The target is a 4Fe-4S binding domain protein from Enterocloster. The site considered here combines short helices, a strand and the neighbouring loops.

Target sequence: MRQVGLYTEWEICTGCNACQIACKDAHDLPLGVNLLKVRCRETRENGQITVRFQPETCRQCRNAPCARACLAGALFFRADGTVGYRRELCSGCGSCRSACPFGQIYPARPQSGIYRCDGCYERRKRGEEPVCVLACPVNCLRFGARDEREEACP

Starting nanobody (VHH): QVQLVESGGGLVQAGGSLRLSCAASGYTSSIIVMGWYRQAPGKERELVAGIEIEYGKPYYADSVKGRFTISRDNAKNTVYLQMNSLKPEDTAVYYCAANPYSYDGEVYWGQGTQVTVSS

Residues are numbered sequentially along each chain, not by an antibody scheme, and all mutations are in the binder. Every structure and outcome here is a computational prediction about the interface, not a measurement. The starting design, our first running best, cannot be placed reliably on the target.

## Candidate 1

Ile32→Trp enlarges a CDR1 residue whose contacts are unknown. In predicted binding, is this an improvement or a regression? Neither; it performs about on par, and the starting design stays. Its placement remains uncertain.

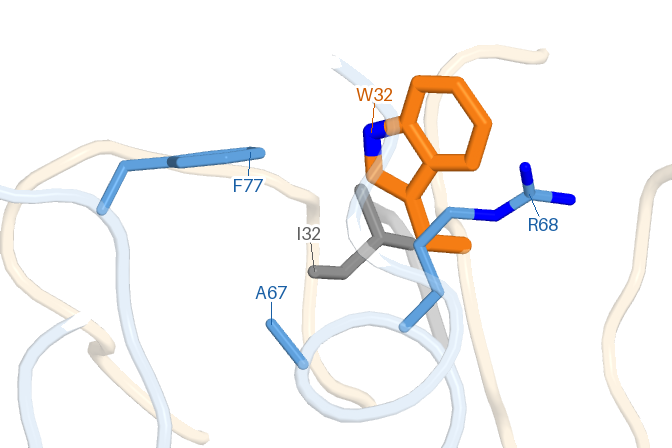
Ile32→Trp, with the old side chain gray, the new one orange, and target Ala67, Arg68 and Phe77 blue. The close-ups each come from a single predicted structure, whose polar contacts are dashed; a bond that most other predictions lack is treated as absent in the text.

## Candidate 2

Met34→Tyr puts an aromatic ring at another CDR1 position with no known partner. Is this candidate a poorer predicted binder than the running best? Yes, it is poorer. Neither design docks reliably, so contacts cannot say why.

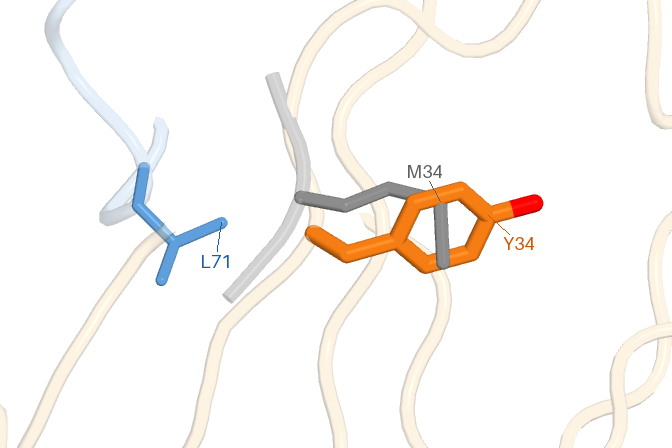
Met34→Tyr, shown with target Leu71.

## Candidate 3

Glu54→Gly/Tyr103→Lys removes an acid from CDR2 and adds a base to CDR3, both at positions with undefined contacts. Is it worth pursuing? No, it is predicted to bind worse. The pose stays unresolved, and neither mutation can be blamed alone.

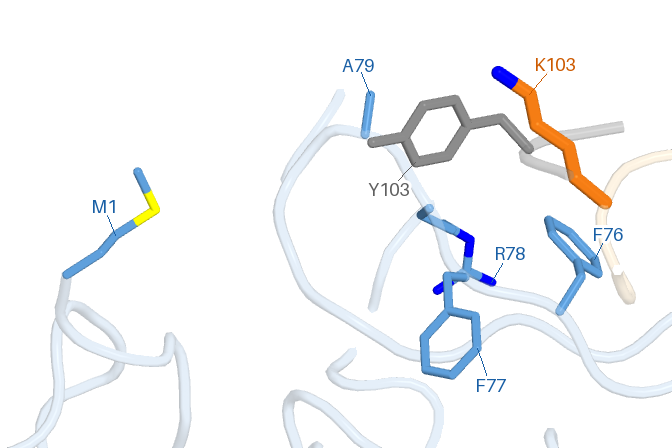
Tyr103→Lys, shown with target Phe76, Phe77, Arg78 and Ala79.

## Candidate 4

Met34→Leu replaces the flexible CDR1 methionine with a branched side chain. Does predicted binding improve or regress? It regresses, again without a dependable pose. Since tyrosine also does worse, methionine may suit the local fold.

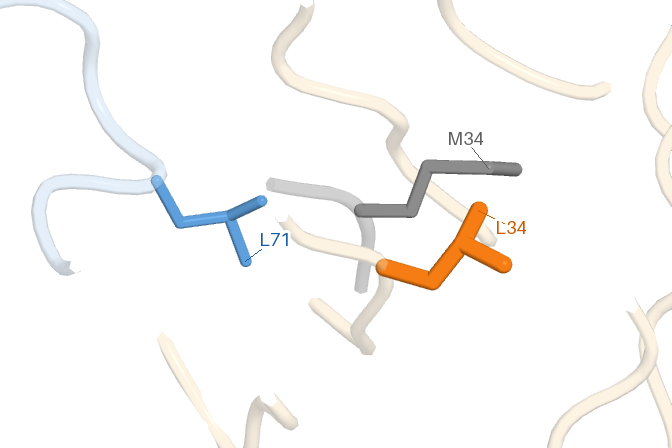
Met34→Leu, shown with target Leu71.

## Candidate 5

Ala97→Gly removes a methyl group, with no known target contact, from the base of CDR3. Is this a poorer binder in the model? No, it is a better one, and becomes the running best.

A well-defined pose now appears, although Gly97 only grazes target Leu71. The effect is probably indirect: glycine may give CDR3 the room or flexibility to settle against the target.

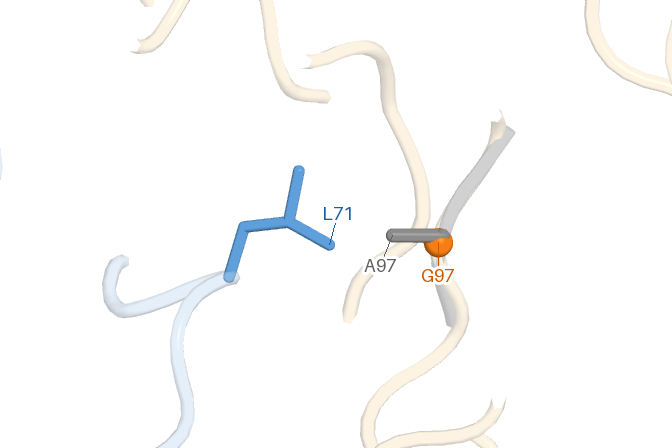
Ala97→Gly, shown with target Leu71.

## Candidate 6

Val33→Met/Tyr103→Gln changes two residues that rest against target Leu71 and Phe77, respectively. Is this candidate worth pursuing? No, it is expected to bind far worse. The defined pose is lost, perhaps because methionine crowds Leu71, because glutamine cannot replace aromatic packing, or both.

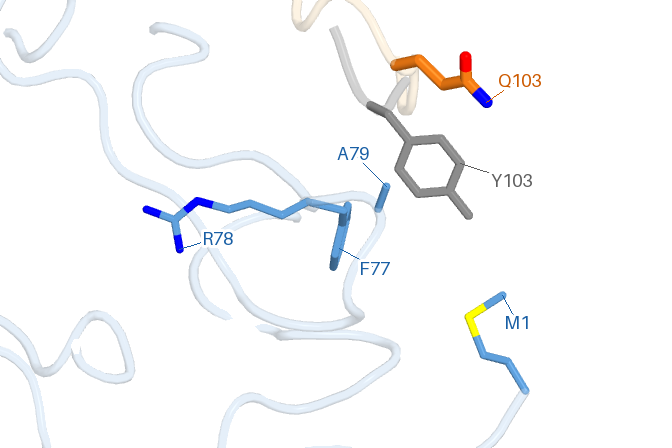
Tyr103→Gln, shown with target Met1, Phe77, Arg78 and Ala79.

## Candidate 7

In Glu52→Leu/Val107→Met, the original CDR2 glutamate packs against target Arg68 and forms a salt bridge with it, while the CDR3 valine brushes target Leu71, Ala72 and Gly73. Is predicted binding improved or set back? It is set back a long way, leaving no reliable pose. Losing the charge pair is a plausible cause, though methionine may contribute.

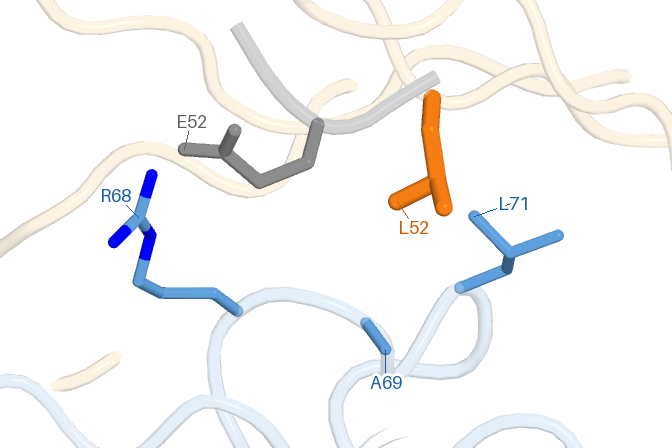
Glu52→Leu, shown with target Arg68, Ala69 and Leu71.

## Candidate 8

Glu54→Ile/Tyr103→Leu replaces the other acid paired with target Arg68 and the ring lying against target Phe77. Is this a poorer predicted binder than the running best? Yes, it is.

Binder Ile54 packs against Arg68, and Leu103 against target Phe77 and Ala79. These aliphatic contacts apparently do not make up for the salt bridge and ring together.

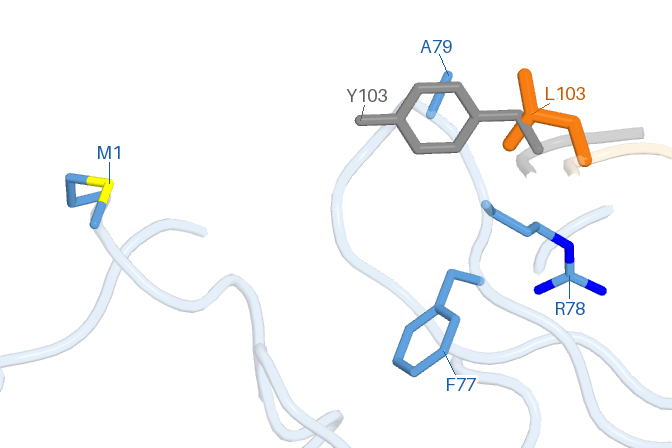
Tyr103→Leu, shown with target Met1, Phe77, Arg78 and Ala79.

## Candidate 9

Val33→Ala trims the CDR1 side chain that meets target Leu71. Is it worth taking further? No, its computed binding is far worse. This mutation alone unsettles the pose, suggesting that valine's branched shape provides packing that alanine is too small to supply.

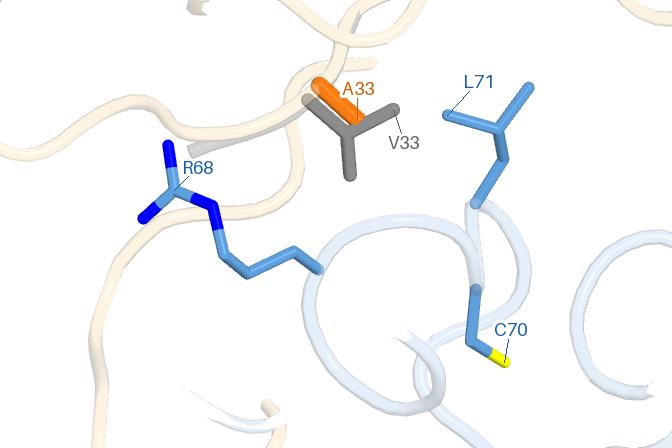
Val33→Ala, shown with target Arg68, Cys70 and Leu71.

## Candidate 10

Val33→Trp/Asn99→Ile enlarges that same partner of target Leu71 and replaces a CDR3 asparagine hydrogen-bonded to the backbone of target Cys70. In modelled binding, is this an improvement or a regression? A large regression, with no trustworthy placement. Tryptophan may be too bulky, and isoleucine's side chain cannot hydrogen-bond; either could be responsible.

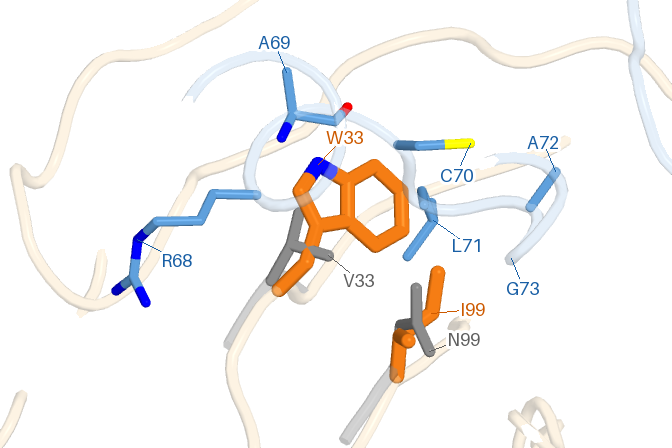
Val33→Trp/Asn99→Ile laid onto the earlier design's pose, with target Arg68 through Gly73.

## Candidate 11

Tyr59→Lys changes a CDR2 residue that lies across Ala69, Ser95 and Ala99 in the target's helices. Is this candidate predicted to be a poorer binder? Yes, far poorer, and its position becomes uncertain. A broad ring probably covers these small residues better than a flexible, charged chain can.

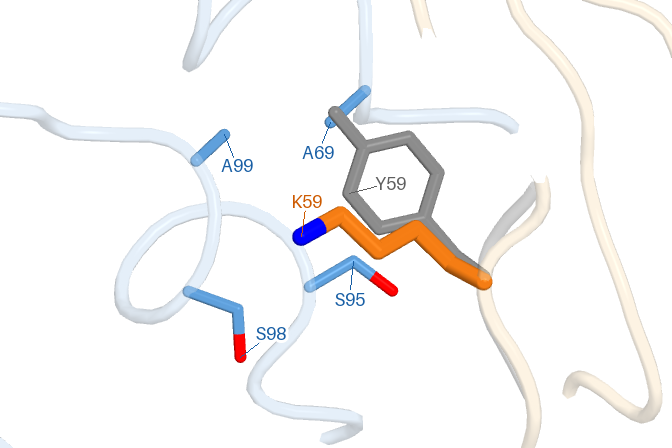
Tyr59→Lys laid onto the earlier design's pose, with target Ala69, Ser95, Ser98 and Ala99.

## Candidate 12

Glu106→Lys reverses the charge of a CDR3 residue with no lasting target contact. Is it worth pursuing? Yes, it is predicted to bind better, and the mutation joins Ala97→Gly in the running best.

Lys106 has no consistent partner either, so contacts do not explain the gain. A shift in loop shape or overall electrostatics is possible.

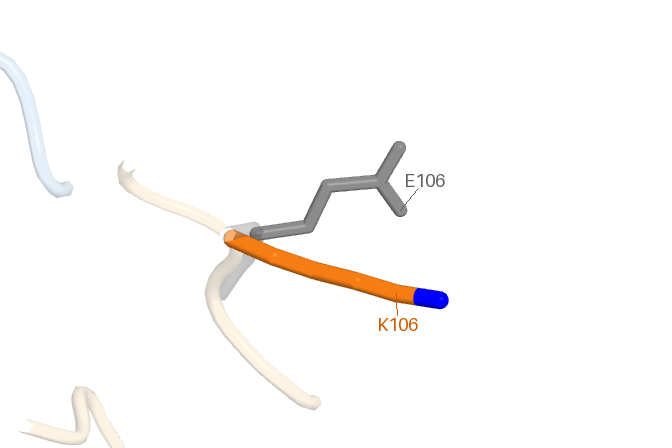
Glu106→Lys, with no target residue near enough to draw.

## Candidate 13

Glu52→Tyr puts a ring in place of an acid that both packs and pairs with target Arg68. Does modelled binding improve or regress? It regresses sharply, and the binder no longer docks reliably. As with leucine earlier, the likely problem is the missing negative charge, though bulk may also matter.

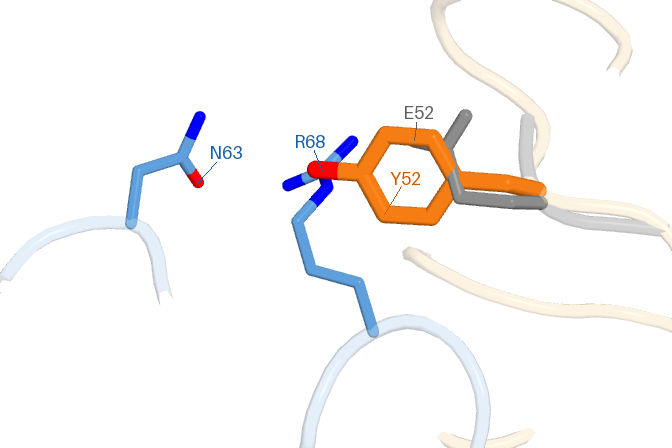
Glu52→Tyr laid onto the earlier design's pose, with target Asn63 and Arg68.

## Candidate 14

Asn99→Arg/Tyr101→Asp alters two CDR3 residues: one hydrogen-bonds to the backbone of target Cys70, and the other leans on target Phe77. Is this a poorer predicted binder? No, it is better, and both mutations enter the running best.

Binder Arg99 hydrogen-bonds to the backbones of target Ala67, Cys70 and Leu75 and packs against Gly73, while Asp101 hardly reaches Phe77. Arginine's length and multiple donors suit a cluster of backbone carbonyls, which may explain the gain, but neither mutation is tested alone.

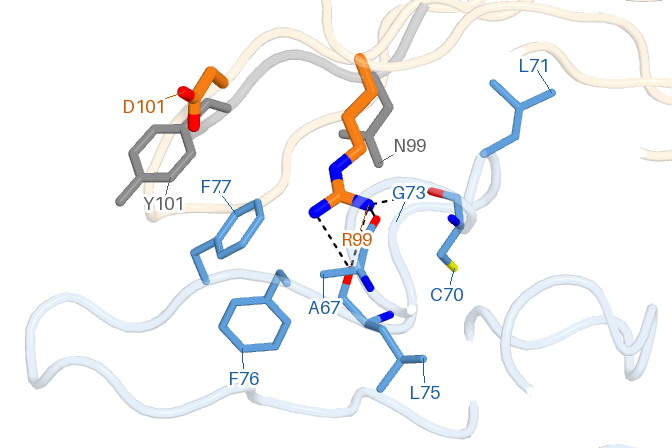
Asn99→Arg/Tyr101→Asp, shown with target Ala67, Cys70, Gly73, Leu75 and Phe77.

## Candidate 15

Glu52→Asp/Asp101→Tyr shortens an acid that packs and pairs with target Arg68, and restores tyrosine where aspartate skims target Phe77. Is this candidate worth pursuing? Yes, it is expected to bind better, and becomes the running best.

Asp52 keeps the salt bridge but gives up the packing, and Tyr101 again rests on Phe77. Binder Ile32 also gains packing against Phe77, and binder Tyr55 against Arg68. The shorter acid may let its neighbours close in while the ring restores hydrophobic contact, but their shares cannot be separated.

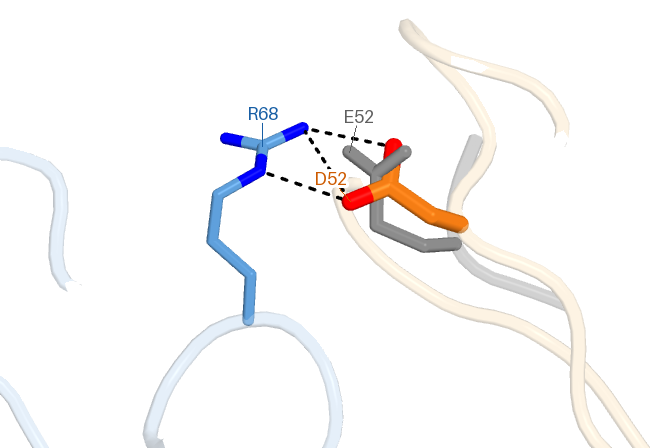
Glu52→Asp, shown with target Arg68.

## Candidate 16

Ile32→Trp/Ala98→Met enlarges a CDR1 residue lying against target Arg68 and Phe77, and a CDR3 residue in faint contact with target Leu71. In predicted binding, is this an improvement or a regression? A regression, so neither mutation is kept.

Trp32 packs against target Ala67 and Arg68 but loses Phe77, and Met98 still only grazes Leu71. The lost Phe77 contact may be the cost, although methionine could also fit poorly.

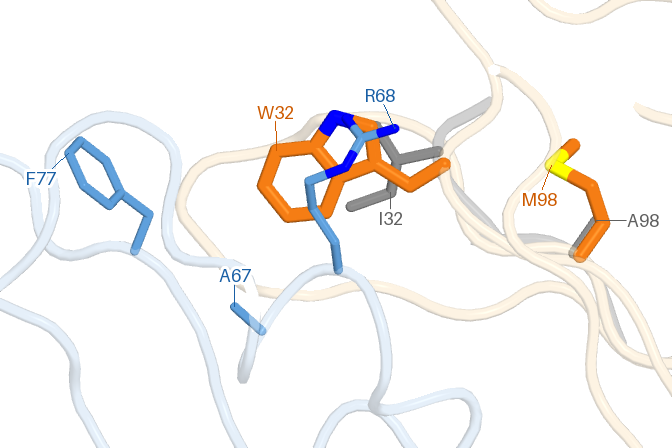
Ile32→Trp/Ala98→Met, shown with target Ala67, Arg68 and Phe77.

## What this target wants

The overall best is candidate 15, which differs from the start by Glu52→Asp/Ala97→Gly/Asn99→Arg/Glu106→Lys. It is predicted to bind far better than the starting design, through a confidently modelled interface.

Final sequence: QVQLVESGGGLVQAGGSLRLSCAASGYTSSIIVMGWYRQAPGKERELVAGIDIEYGKPYYADSVKGRFTISRDNAKNTVYLQMNSLKPEDTAVYYCGARPYSYDGKVYWGQGTQVTVSS

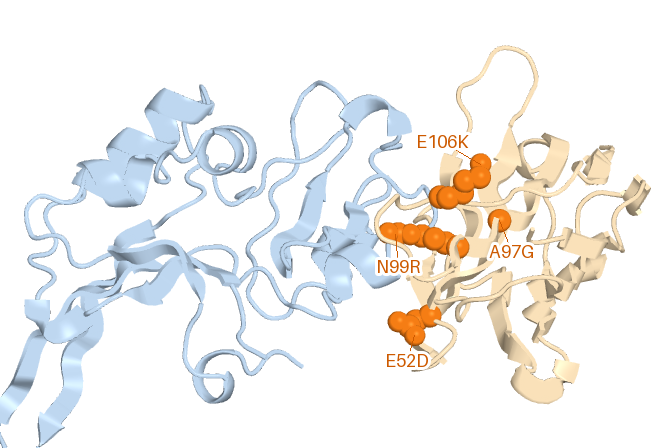
The final complex, with the target pale blue, the binder pale orange, and side chains that differ from the start as orange spheres.

The predictions favor acids at binder positions 52 and 54 to pair with target Arg68, and a hydrogen-bond donor at 99, arginine in the best design, to reach the target's backbone. They favor compact, branched hydrophobic residues in CDR1: Val33 against target Leu71, and Ile32 against target Arg68 and Phe77. Aromatic rings cover the flanks, with binder Tyr59 on the small helical residues and Tyr101 and Tyr103 around target Phe77.

Binder Gly97 and Lys106 also help, apparently indirectly. Framework Tyr37 meets target Leu71, Ala72 and Ser91, and framework Leu47 meets target Cys93, though no candidate tests their importance.

The clearest things to avoid, according to single-mutation predictions, are shrinking Val33, trading the acid at 52 for a ring, and putting lysine at 59; replacing Met34 also does worse in the starting design. With less certainty, the paired mutations argue against extra bulk at 32 and 33, removing the acid at 54, and giving up the ring at 103.